The surface this antibody covers is mostly loop, with stretches of strand and helix, and it mixes tyrosines with acidic side chains and a few lysines. It belongs to a cysteine-rich CPCC domain-containing protein from Bacillota, and the sequence may represent just one domain.

The target sequence is: MKYTCPCCGYKTLDEKPPGTYDICEICFWEDDGYQYEHPDEDGANYVSFREAQQNFKKFGAKGEKSLQYVRKPNKSDIKGPNWKPLE

The binder is an antibody Fv, which starts as: VH: QVQLQQSGPRLVRPSQTLSLTCAISGDSVSNSHALWSWIRQSPSRGLEWLGRTRYYSSWQNDYAVSVKSRITVNPDTSRNQFTLQLNSVTPEDTALYYCARAYREKGTPVSALDYWGQGTLVTVSS VL: QSALTQPASVSGSPGQSITISCTGTSSDGKYRNYVSWYQQHPDKAPKVLLYEVNKRPSGVSSRFSGSKSGNTASLTISGLQAEDQADYHCSSLMSGTPWVFGGGTKLTVL

The two are predicted to dock like this:
Amino acid sequence: MKYTCPCCGYKTLDEKPPGTYDICEICFWEDDGYQYEHPDEDGANYVSFREAQQNFKKFGAKGEKSLQYVRKPNKSDIKGPNWKPLE
Amino acid sequence: QVQLQQSGPRLVRPSQTLSLTCAISGDSVSNSHALWSWIRQSPSRGLEWLGRTRYYSSWQNDYAVSVKSRITVNPDTSRNQFTLQLNSVTPEDTALYYCARAYREKGTPVSALDYWGQGTLVTVSS
Amino acid sequence: QSALTQPASVSGSPGQSITISCTGTSSDGKYRNYVSWYQQHPDKAPKVLLYEVNKRPSGVSSRFSGSKSGNTASLTISGLQAEDQADYHCSSLMSGTPWVFGGGTKLTVL
């Protein structure tokens, strides 16, 4: 069973966020529970949760340094039905 | 240069608590790029990761399922060290214990244990 | 049982190349890019040789190289030397739980 990544909205996580420290293979967001609760602060990702979402929309990763580690979503990837971006 | 120096008793009786200390030089235990880990090694089990502590806005700990009910890893910023406590030990906890640093650069996963302590052979026996 | 399988032993002669395999048992391929390798001489702590499959820390000889195919990562030691006789351990991340290590491989240089 896969759980929704808070950053990109795809079901990629092996445990239910937040606070698992699991890493999303699509956007490379590490599930840092502190950043989930404080979306404008740095954390394990060194970009904020809000910035990571904006970056994913722009270029497909939480940040530019993560581009080499991500993959693009494909037809078999499922978005969480209730996922919404911040704001 | 980062160096990890271990200390602690080498003999522990069954049912007691195993306590080890890892002193850090050349880095800070509160370095947000570092995860401070304990690993043990035995002939029957090989290398086995036990747990870690990290500072990231707050102290955060993760433990191996096999020991989660008995383990605590504590940082000590004033002495720049971290400790292992393993409660209720049995002879199966006899092993060579290592502390190690897992270093993480921004935007990358934790990928390696790049600095290791010298090791402490702990025997659990009556 | 380890989630990472290594051969128990390998051997080679000085000057030869040898390869040590590290195979995962899971279809969880997202962690196969995060394999690290450690060399351990007798009575010494492990020393990192490679991380992220094929990246070499400063000070590690270019005789050590890494690769992956499918669920298998490989460490190759070229120009084998007597000092390469040691135990070699692979390690990888696992989702939601800590690092896993392979069972280790004893390299004998004959």

HC and LC mark the binder's heavy and light chains, numbered sequentially rather than by an antibody scheme. All structures and binding changes here are computed, not measured. Each candidate is built on and compared with the baseline, the best design so far.

Does HC Ser32Arg, in CDR-H1, compromise predicted binding relative to the starting design? Yes, it does, and the start remains the baseline. Arginine puts a long, positive side chain in place of a small polar one, but neither design can be placed reliably on the target, so contacts cannot explain the difference.

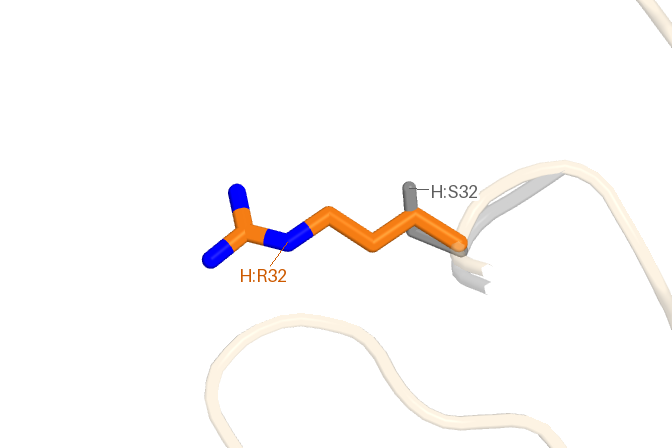
HC Ser32Arg, with the old binder laid onto the new pose, has its old side chain in gray and its new one in orange, while target residues, blue in the close-ups, are too distant to draw. Dashes in these pictures mark polar contacts in a single prediction; the text counts only contacts that most of the models share.

Does HC Trp59Phe + HC Lys106Asp do anything to predicted binding at all? Yes, it strengthens it greatly, and the pair becomes the baseline. In CDR-H3, HC Asp106 lies against target Tyr46 and Lys65 and forms a salt bridge with the latter, which the old lysine might have repelled. HC Phe59, in CDR-H2, makes no lasting target contact. The charge reversal is the easier explanation, but the substitutions arrive together, and there is no dependable earlier pose for comparison.

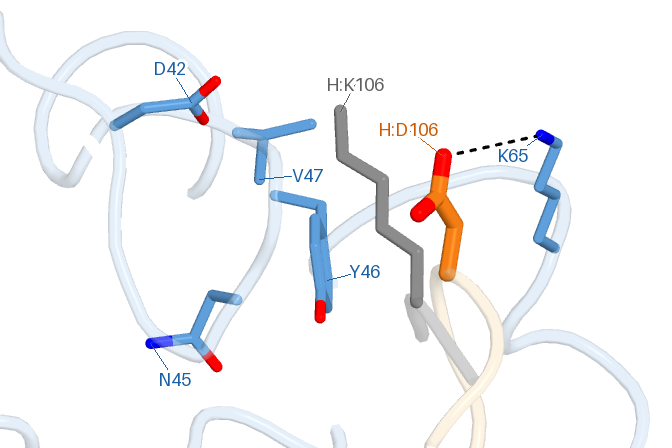
HC Lys106Asp is shown with target Asp42, Asn45, Tyr46, Val47 and Lys65.

Is it correct to say that HC Gly107Trp + HC Pro109Tyr outperforms the baseline in modelled binding? No, it falls far short and is dropped. In CDR-H3, the glycine's backbone hydrogen-bonds to target Ser66, and the proline rests on target Phe28 and Tyr69. Both aromatics find packing partners, but the Ser66 bond and the Tyr69 contact go, and HC Asp106 stops packing against target Lys65. Glycine and proline may set a loop shape that bulky rings cannot keep.

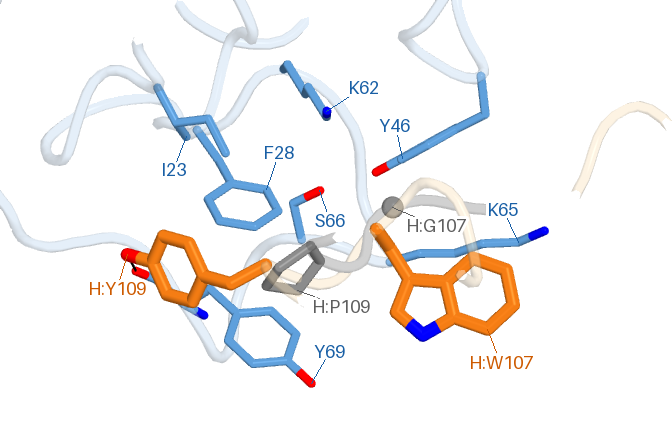
HC Gly107Trp + HC Pro109Tyr appears among target Ile23, Phe28, Tyr46, Lys62, Lys65, Ser66 and Tyr69.

Does HC Ser57Leu, in CDR-H2, compromise predicted binding? Yes, severely, so serine stays. Its hydrogen bond to target Glu41 gives way to leucine packing on target Tyr34. Although LC Ser95 gains a bond to target Asp14, HC Ser32, HC His33 and HC Tyr56 all lose contacts with target Tyr46. The larger, nonpolar side chain seems to cost a polar partner and unsettle its neighbours too.

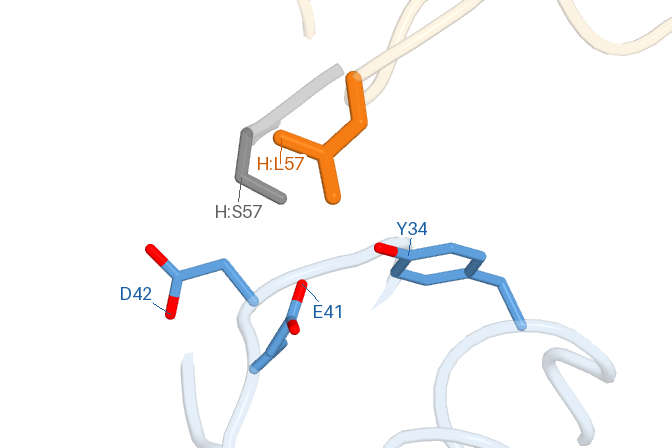
HC Ser57Leu is drawn beside target Tyr34, Glu41 and Asp42.

Does HC Tyr56Trp + HC Pro109Phe have any effect on computed binding? Yes, it weakens it sharply, and the baseline stands. In CDR-H2, tryptophan keeps the tyrosine's contacts with target Gly43 and Ala44 but misses Tyr46. In CDR-H3, phenylalanine meets target Ile23 and Glu30 instead of Phe28 and Tyr69. Target Tyr46 loses other partners as well. Both candidates that replace HC Pro109 fare badly, though neither isolates that change.

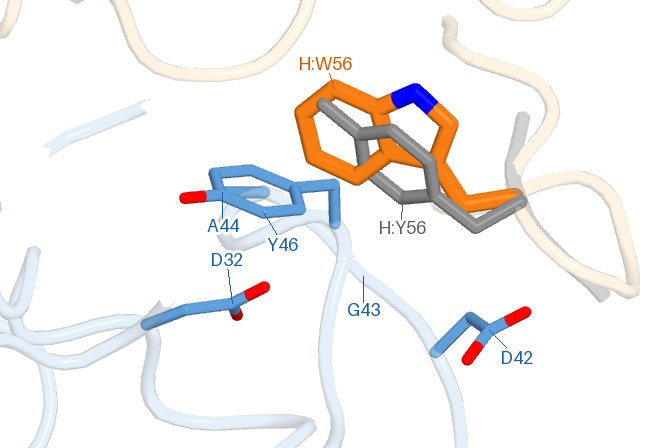
HC Tyr56Trp is shown with target Asp32, Asp42, Gly43, Ala44 and Tyr46.

Is it fair to say that HC Arg52Thr, in CDR-H2, outperforms the baseline? No, it is predicted to underperform, and arginine is kept. The arginine only grazes target Tyr21, and threonine has no persistent contact. Nearby, HC Arg54 gains packing on target Tyr21 but loses its salt bridge to target Asp32, while CDR-H1 loses contacts with target Tyr46. HC Arg52 may therefore matter by positioning other residues.

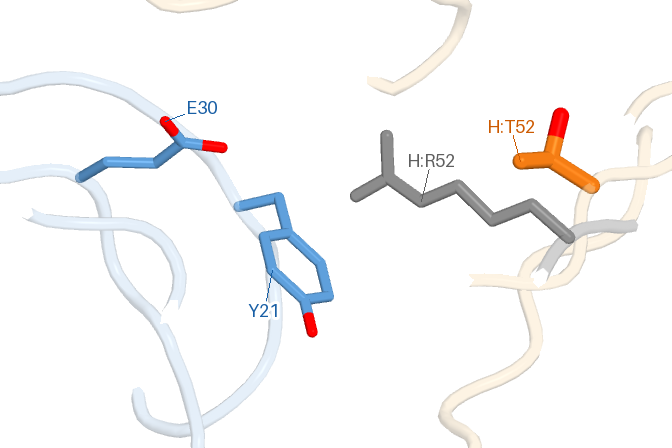
HC Arg52Thr appears with target Tyr21 and Glu30.

Does HC Arg104Lys, in CDR-H3, compromise modelled binding? No, it is an improvement and joins the baseline. Lysine preserves the salt bridge to target Glu30 and the packing on target Tyr46, adds contact with target Ala44, and in this model avoids arginine's close approach to the positive target Lys62. A slimmer side chain of the same charge plausibly fits this spot better.

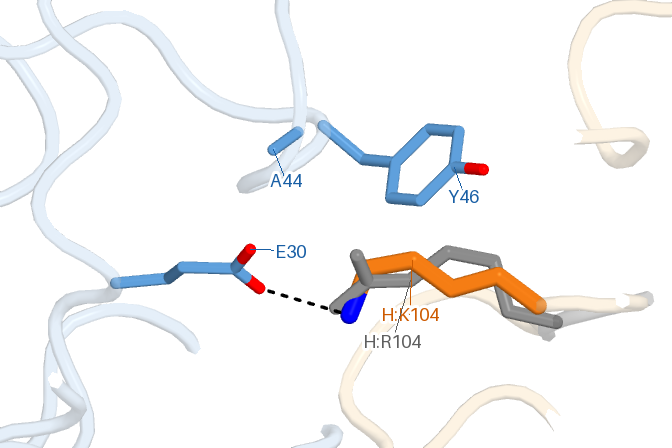
HC Arg104Lys is drawn with target Glu30, Ala44 and Tyr46.

Does HC Asp106Ile change predicted binding at all? Yes, it weakens it greatly, so aspartate remains. Isoleucine still lies against target Tyr46 and Lys65 but cannot form the salt bridge. HC His33 also loses its hydrogen bond to target Tyr46, and LC Ser95 its packing on target Asp22. This lone substitution suggests that filling the space is not enough, and that the negative charge matters.

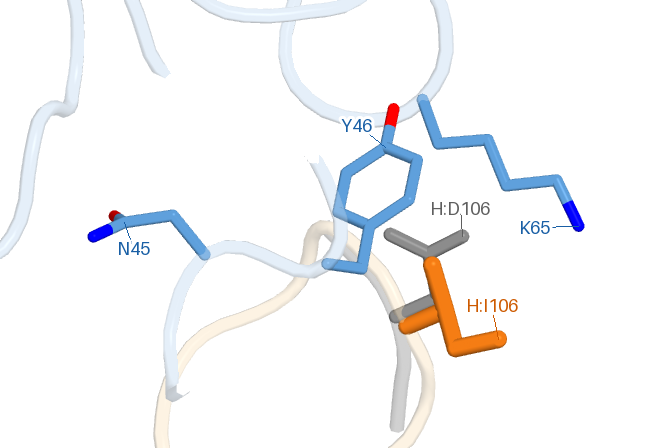
HC Asp106Ile is shown beside target Asn45, Tyr46 and Lys65.

Is it correct to expect HC Glu105Ile + LC Lys30Tyr to outperform the baseline? No, its predicted binding is far poorer, and it is set aside. In the baseline, HC Glu105 of CDR-H3 merely brushes target Tyr46, whereas LC Lys30 of CDR-L1 forms a salt bridge with target Asp22 and hydrogen-bonds to the backbone of target Thr12 and Ile23, despite lying near target Lys2. Losing that network could be costly, but the candidate's pose is too uncertain to read, and either substitution may contribute.

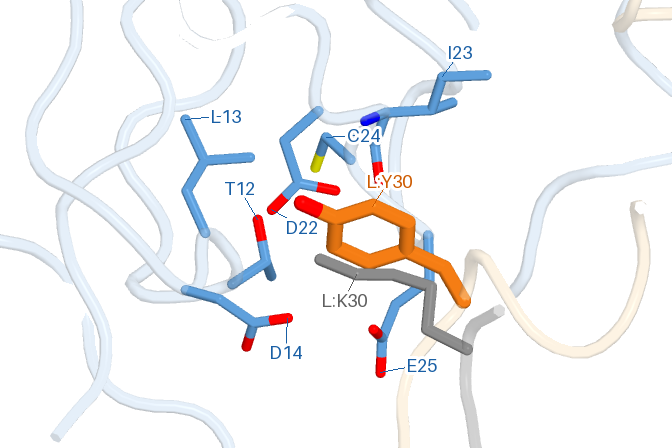
LC Lys30Tyr, with the candidate laid onto the earlier design's pose, appears near target Thr12, Asp14, Asp22, Ile23 and Glu25.

Does LC Pro98Arg, in CDR-L3, compromise computed binding? No, it improves it and is carried forward. Proline's packing on target Tyr21 is exchanged for a salt bridge to target Glu15, and HC Tyr56 gains a hydrogen bond and packing with target Asp32. These gains apparently outweigh the costs: CDR-H1 lets go of target Tyr46, and HC Lys104 now sits near the like charge of target Lys62.

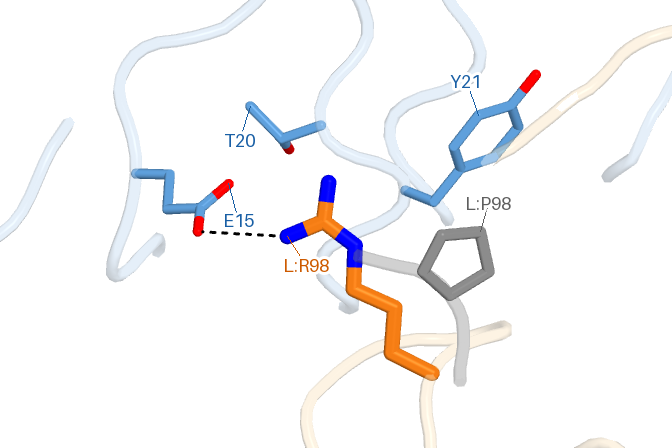
LC Pro98Arg is drawn with target Glu15, Thr20 and Tyr21.

Does HC Ser58Lys, in CDR-H2, do anything to predicted binding? Yes, it weakens it, leaving the baseline unchanged. Serine and lysine both just skim target Tyr34, so the local contacts explain little. The cost may lie elsewhere: HC Gln60 gains a hydrogen bond to target Tyr21, but HC Tyr56 parts from target Asp32 and LC Tyr31 stops packing on target Ile23.

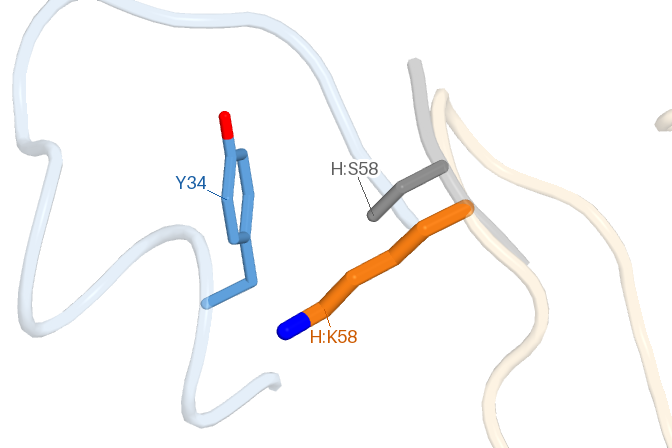
HC Ser58Lys is shown next to target Tyr34.

Is it accurate to say that HC Asn61Ser + LC Glu52Phe beats the baseline in modelled binding? No, it underperforms, and neither substitution is kept. HC position 61, in CDR-H2, stays at the edge of target Tyr21. In CDR-L2, phenylalanine turns a glancing contact with target Tyr69 into packing. Again HC Gln60 gains a bond to target Tyr21 while HC Tyr56 loses target Asp32, a trade that may outweigh the added aromatic contact.

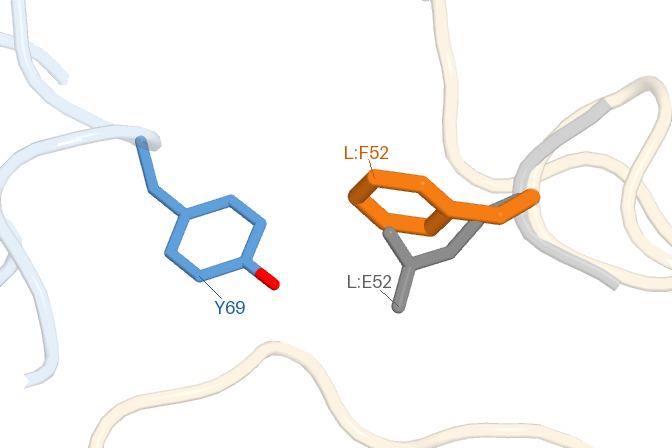
LC Glu52Phe appears beside target Tyr69.

Does LC Tyr31Asn + LC Arg98Gly compromise predicted binding? Yes, it does, and the baseline holds. LC Tyr31, in CDR-L1, hydrogen-bonds to target Asp22 and to the backbone of target Ile23, against which it also rests. LC Arg98 pairs with target Glu15. Neither replacement keeps a stable contact, probably for lack of reach, though their shares of the loss cannot be separated.

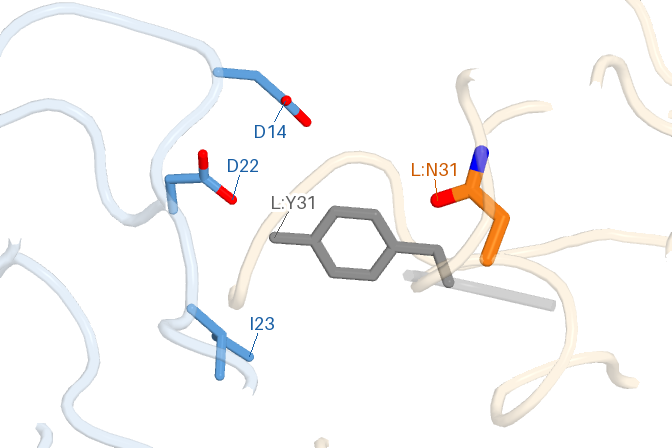
LC Tyr31Asn is drawn with target Asp14, Asp22 and Ile23.

Does HC Thr108Tyr + LC Gly96Lys make any difference to computed binding? Yes, it makes it much weaker, and the pair is dropped. In CDR-H3, tyrosine lies on target Tyr69 as threonine does. In CDR-L3, lysine trades glycine's backbone-to-backbone hydrogen bond with target Tyr21 for a salt bridge to target Glu15 and contacts with target Thr20 and Tyr21. HC Arg54 gains a salt bridge to target Glu30, but HC Tyr56 leaves target Asp32 and HC Asp62 leaves target Tyr21. The new contacts may come at the price of a poorer overall fit.

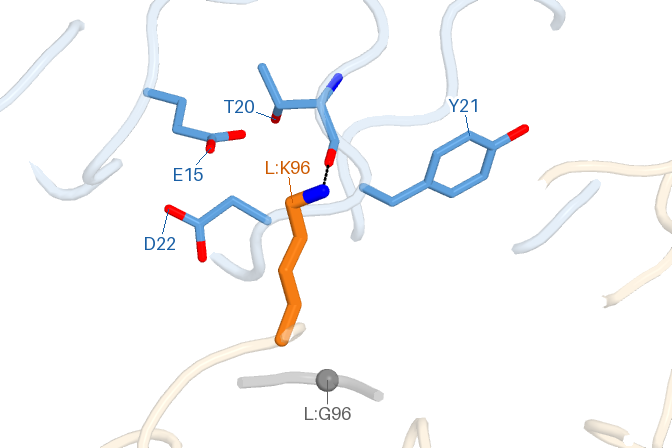
LC Gly96Lys, with the old binder laid onto the new pose, is shown with target Glu15, Thr20, Tyr21 and Asp22.

Is it correct to say that HC Arg54Tyr + HC Asp106Leu outperforms the baseline? No, it is predicted to bind far less well and is not adopted. In CDR-H2, tyrosine loses arginine's faint contact with target Ala44. Leucine gives up the salt bridge to target Lys65 and only brushes target Gly43, Ala44 and Tyr46. CDR-H3 seems to shift, with HC Gly107 bonding to target Ala44 instead of Ser66. Although the substitutions are not separated, the result fits a need for negative charge at HC position 106.

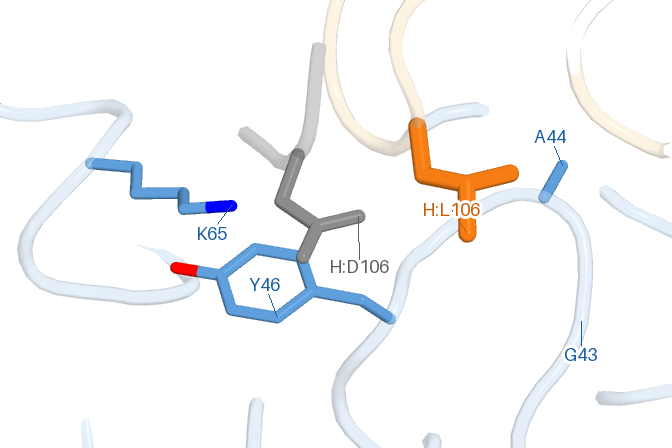
HC Asp106Leu appears with target Gly43, Ala44, Tyr46 and Lys65.

Does HC Ser58Lys + HC Gln60His compromise modelled binding? No, it is an improvement and becomes the baseline. Both CDR-H2 positions go from grazing target Tyr34 to packing against it, and HC Ser32 and HC His33 recover their contacts with target Tyr46. Since the lysine alone does worse on the same baseline, histidine makes the difference, by itself or in partnership. Its ring and the lysine's hydrocarbon stem may together suit the tyrosine.

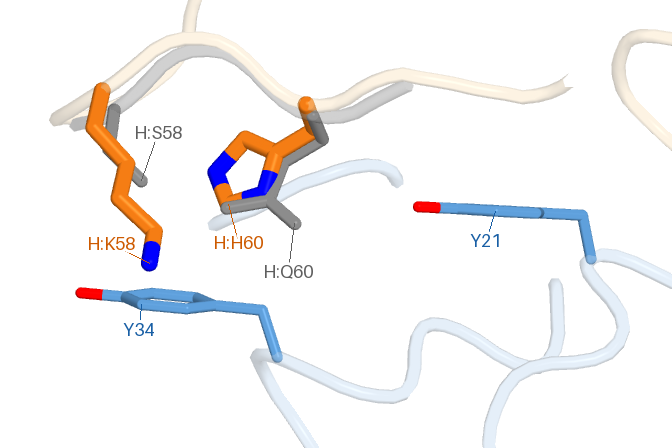
HC Ser58Lys + HC Gln60His is drawn with target Tyr21 and Tyr34.

This candidate is the best overall, with a confidently modelled interface and far better predicted binding than the start. It carries HC Ser58Lys + HC Trp59Phe + HC Gln60His + HC Arg104Lys + HC Lys106Asp + LC Pro98Arg.

Its sequence is: VH: QVQLQQSGPRLVRPSQTLSLTCAISGDSVSNSHALWSWIRQSPSRGLEWLGRTRYYSKFHNDYAVSVKSRITVNPDTSRNQFTLQLNSVTPEDTALYYCARAYKEDGTPVSALDYWGQGTLVTVSS VL: QSALTQPASVSGSPGQSITISCTGTSSDGKYRNYVSWYQQHPDKAPKVLLYEVNKRPSGVSSRFSGSKSGNTASLTISGLQAEDQADYHCSSLMSGTRWVFGGGTKLTVL

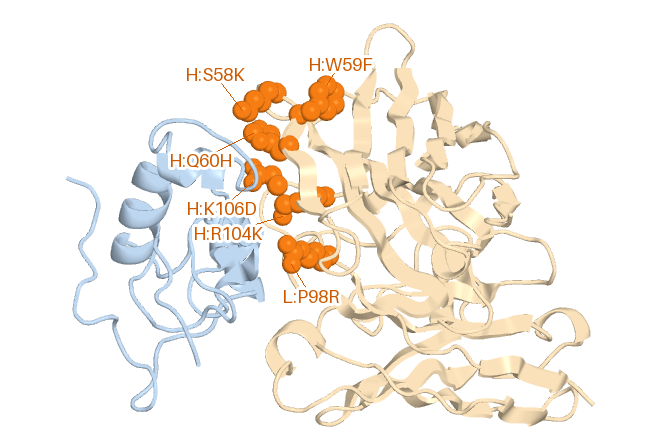
The whole complex shows the target in pale blue and the binder in pale orange, with side chains that differ from the start as orange spheres.

Against this target, the predictions favor complementary charges at particular places. The clearest case is aspartate at HC 106, facing target Lys65. The acidic patch suits long, positive side chains: LC Arg98 reaches target Glu15, and LC Lys30 pairs with target Asp14, Asp22 and Glu25. Lysine is preferred to arginine at HC 104, although its salt bridge to target Glu30 is absent from the best design's model.

They also favor close packing around the target's tyrosines. Target Tyr46 is held by HC Ser32, HC His33, HC Arg54 and CDR-H3. Target Tyr34 takes HC Lys58 together with HC His60, alongside HC Tyr56, which also hydrogen-bonds to target Asp32. Target Tyr69 rests on the compact HC Thr108 and HC Pro109, and target Tyr21 bonds to the backbone of LC Gly96. Next to it, target Asp22 and Ile23 suit the reach and hydrogen bonding of LC Tyr31.

The predictions discourage hydrophobic replacements at HC 57 and HC 106, shortening HC Arg52, and adding HC Lys58 alone. On the evidence of paired substitutions only, they also discourage bulk at HC 107 to 109 and LC 96, where larger side chains find contacts of their own while established ones disappear.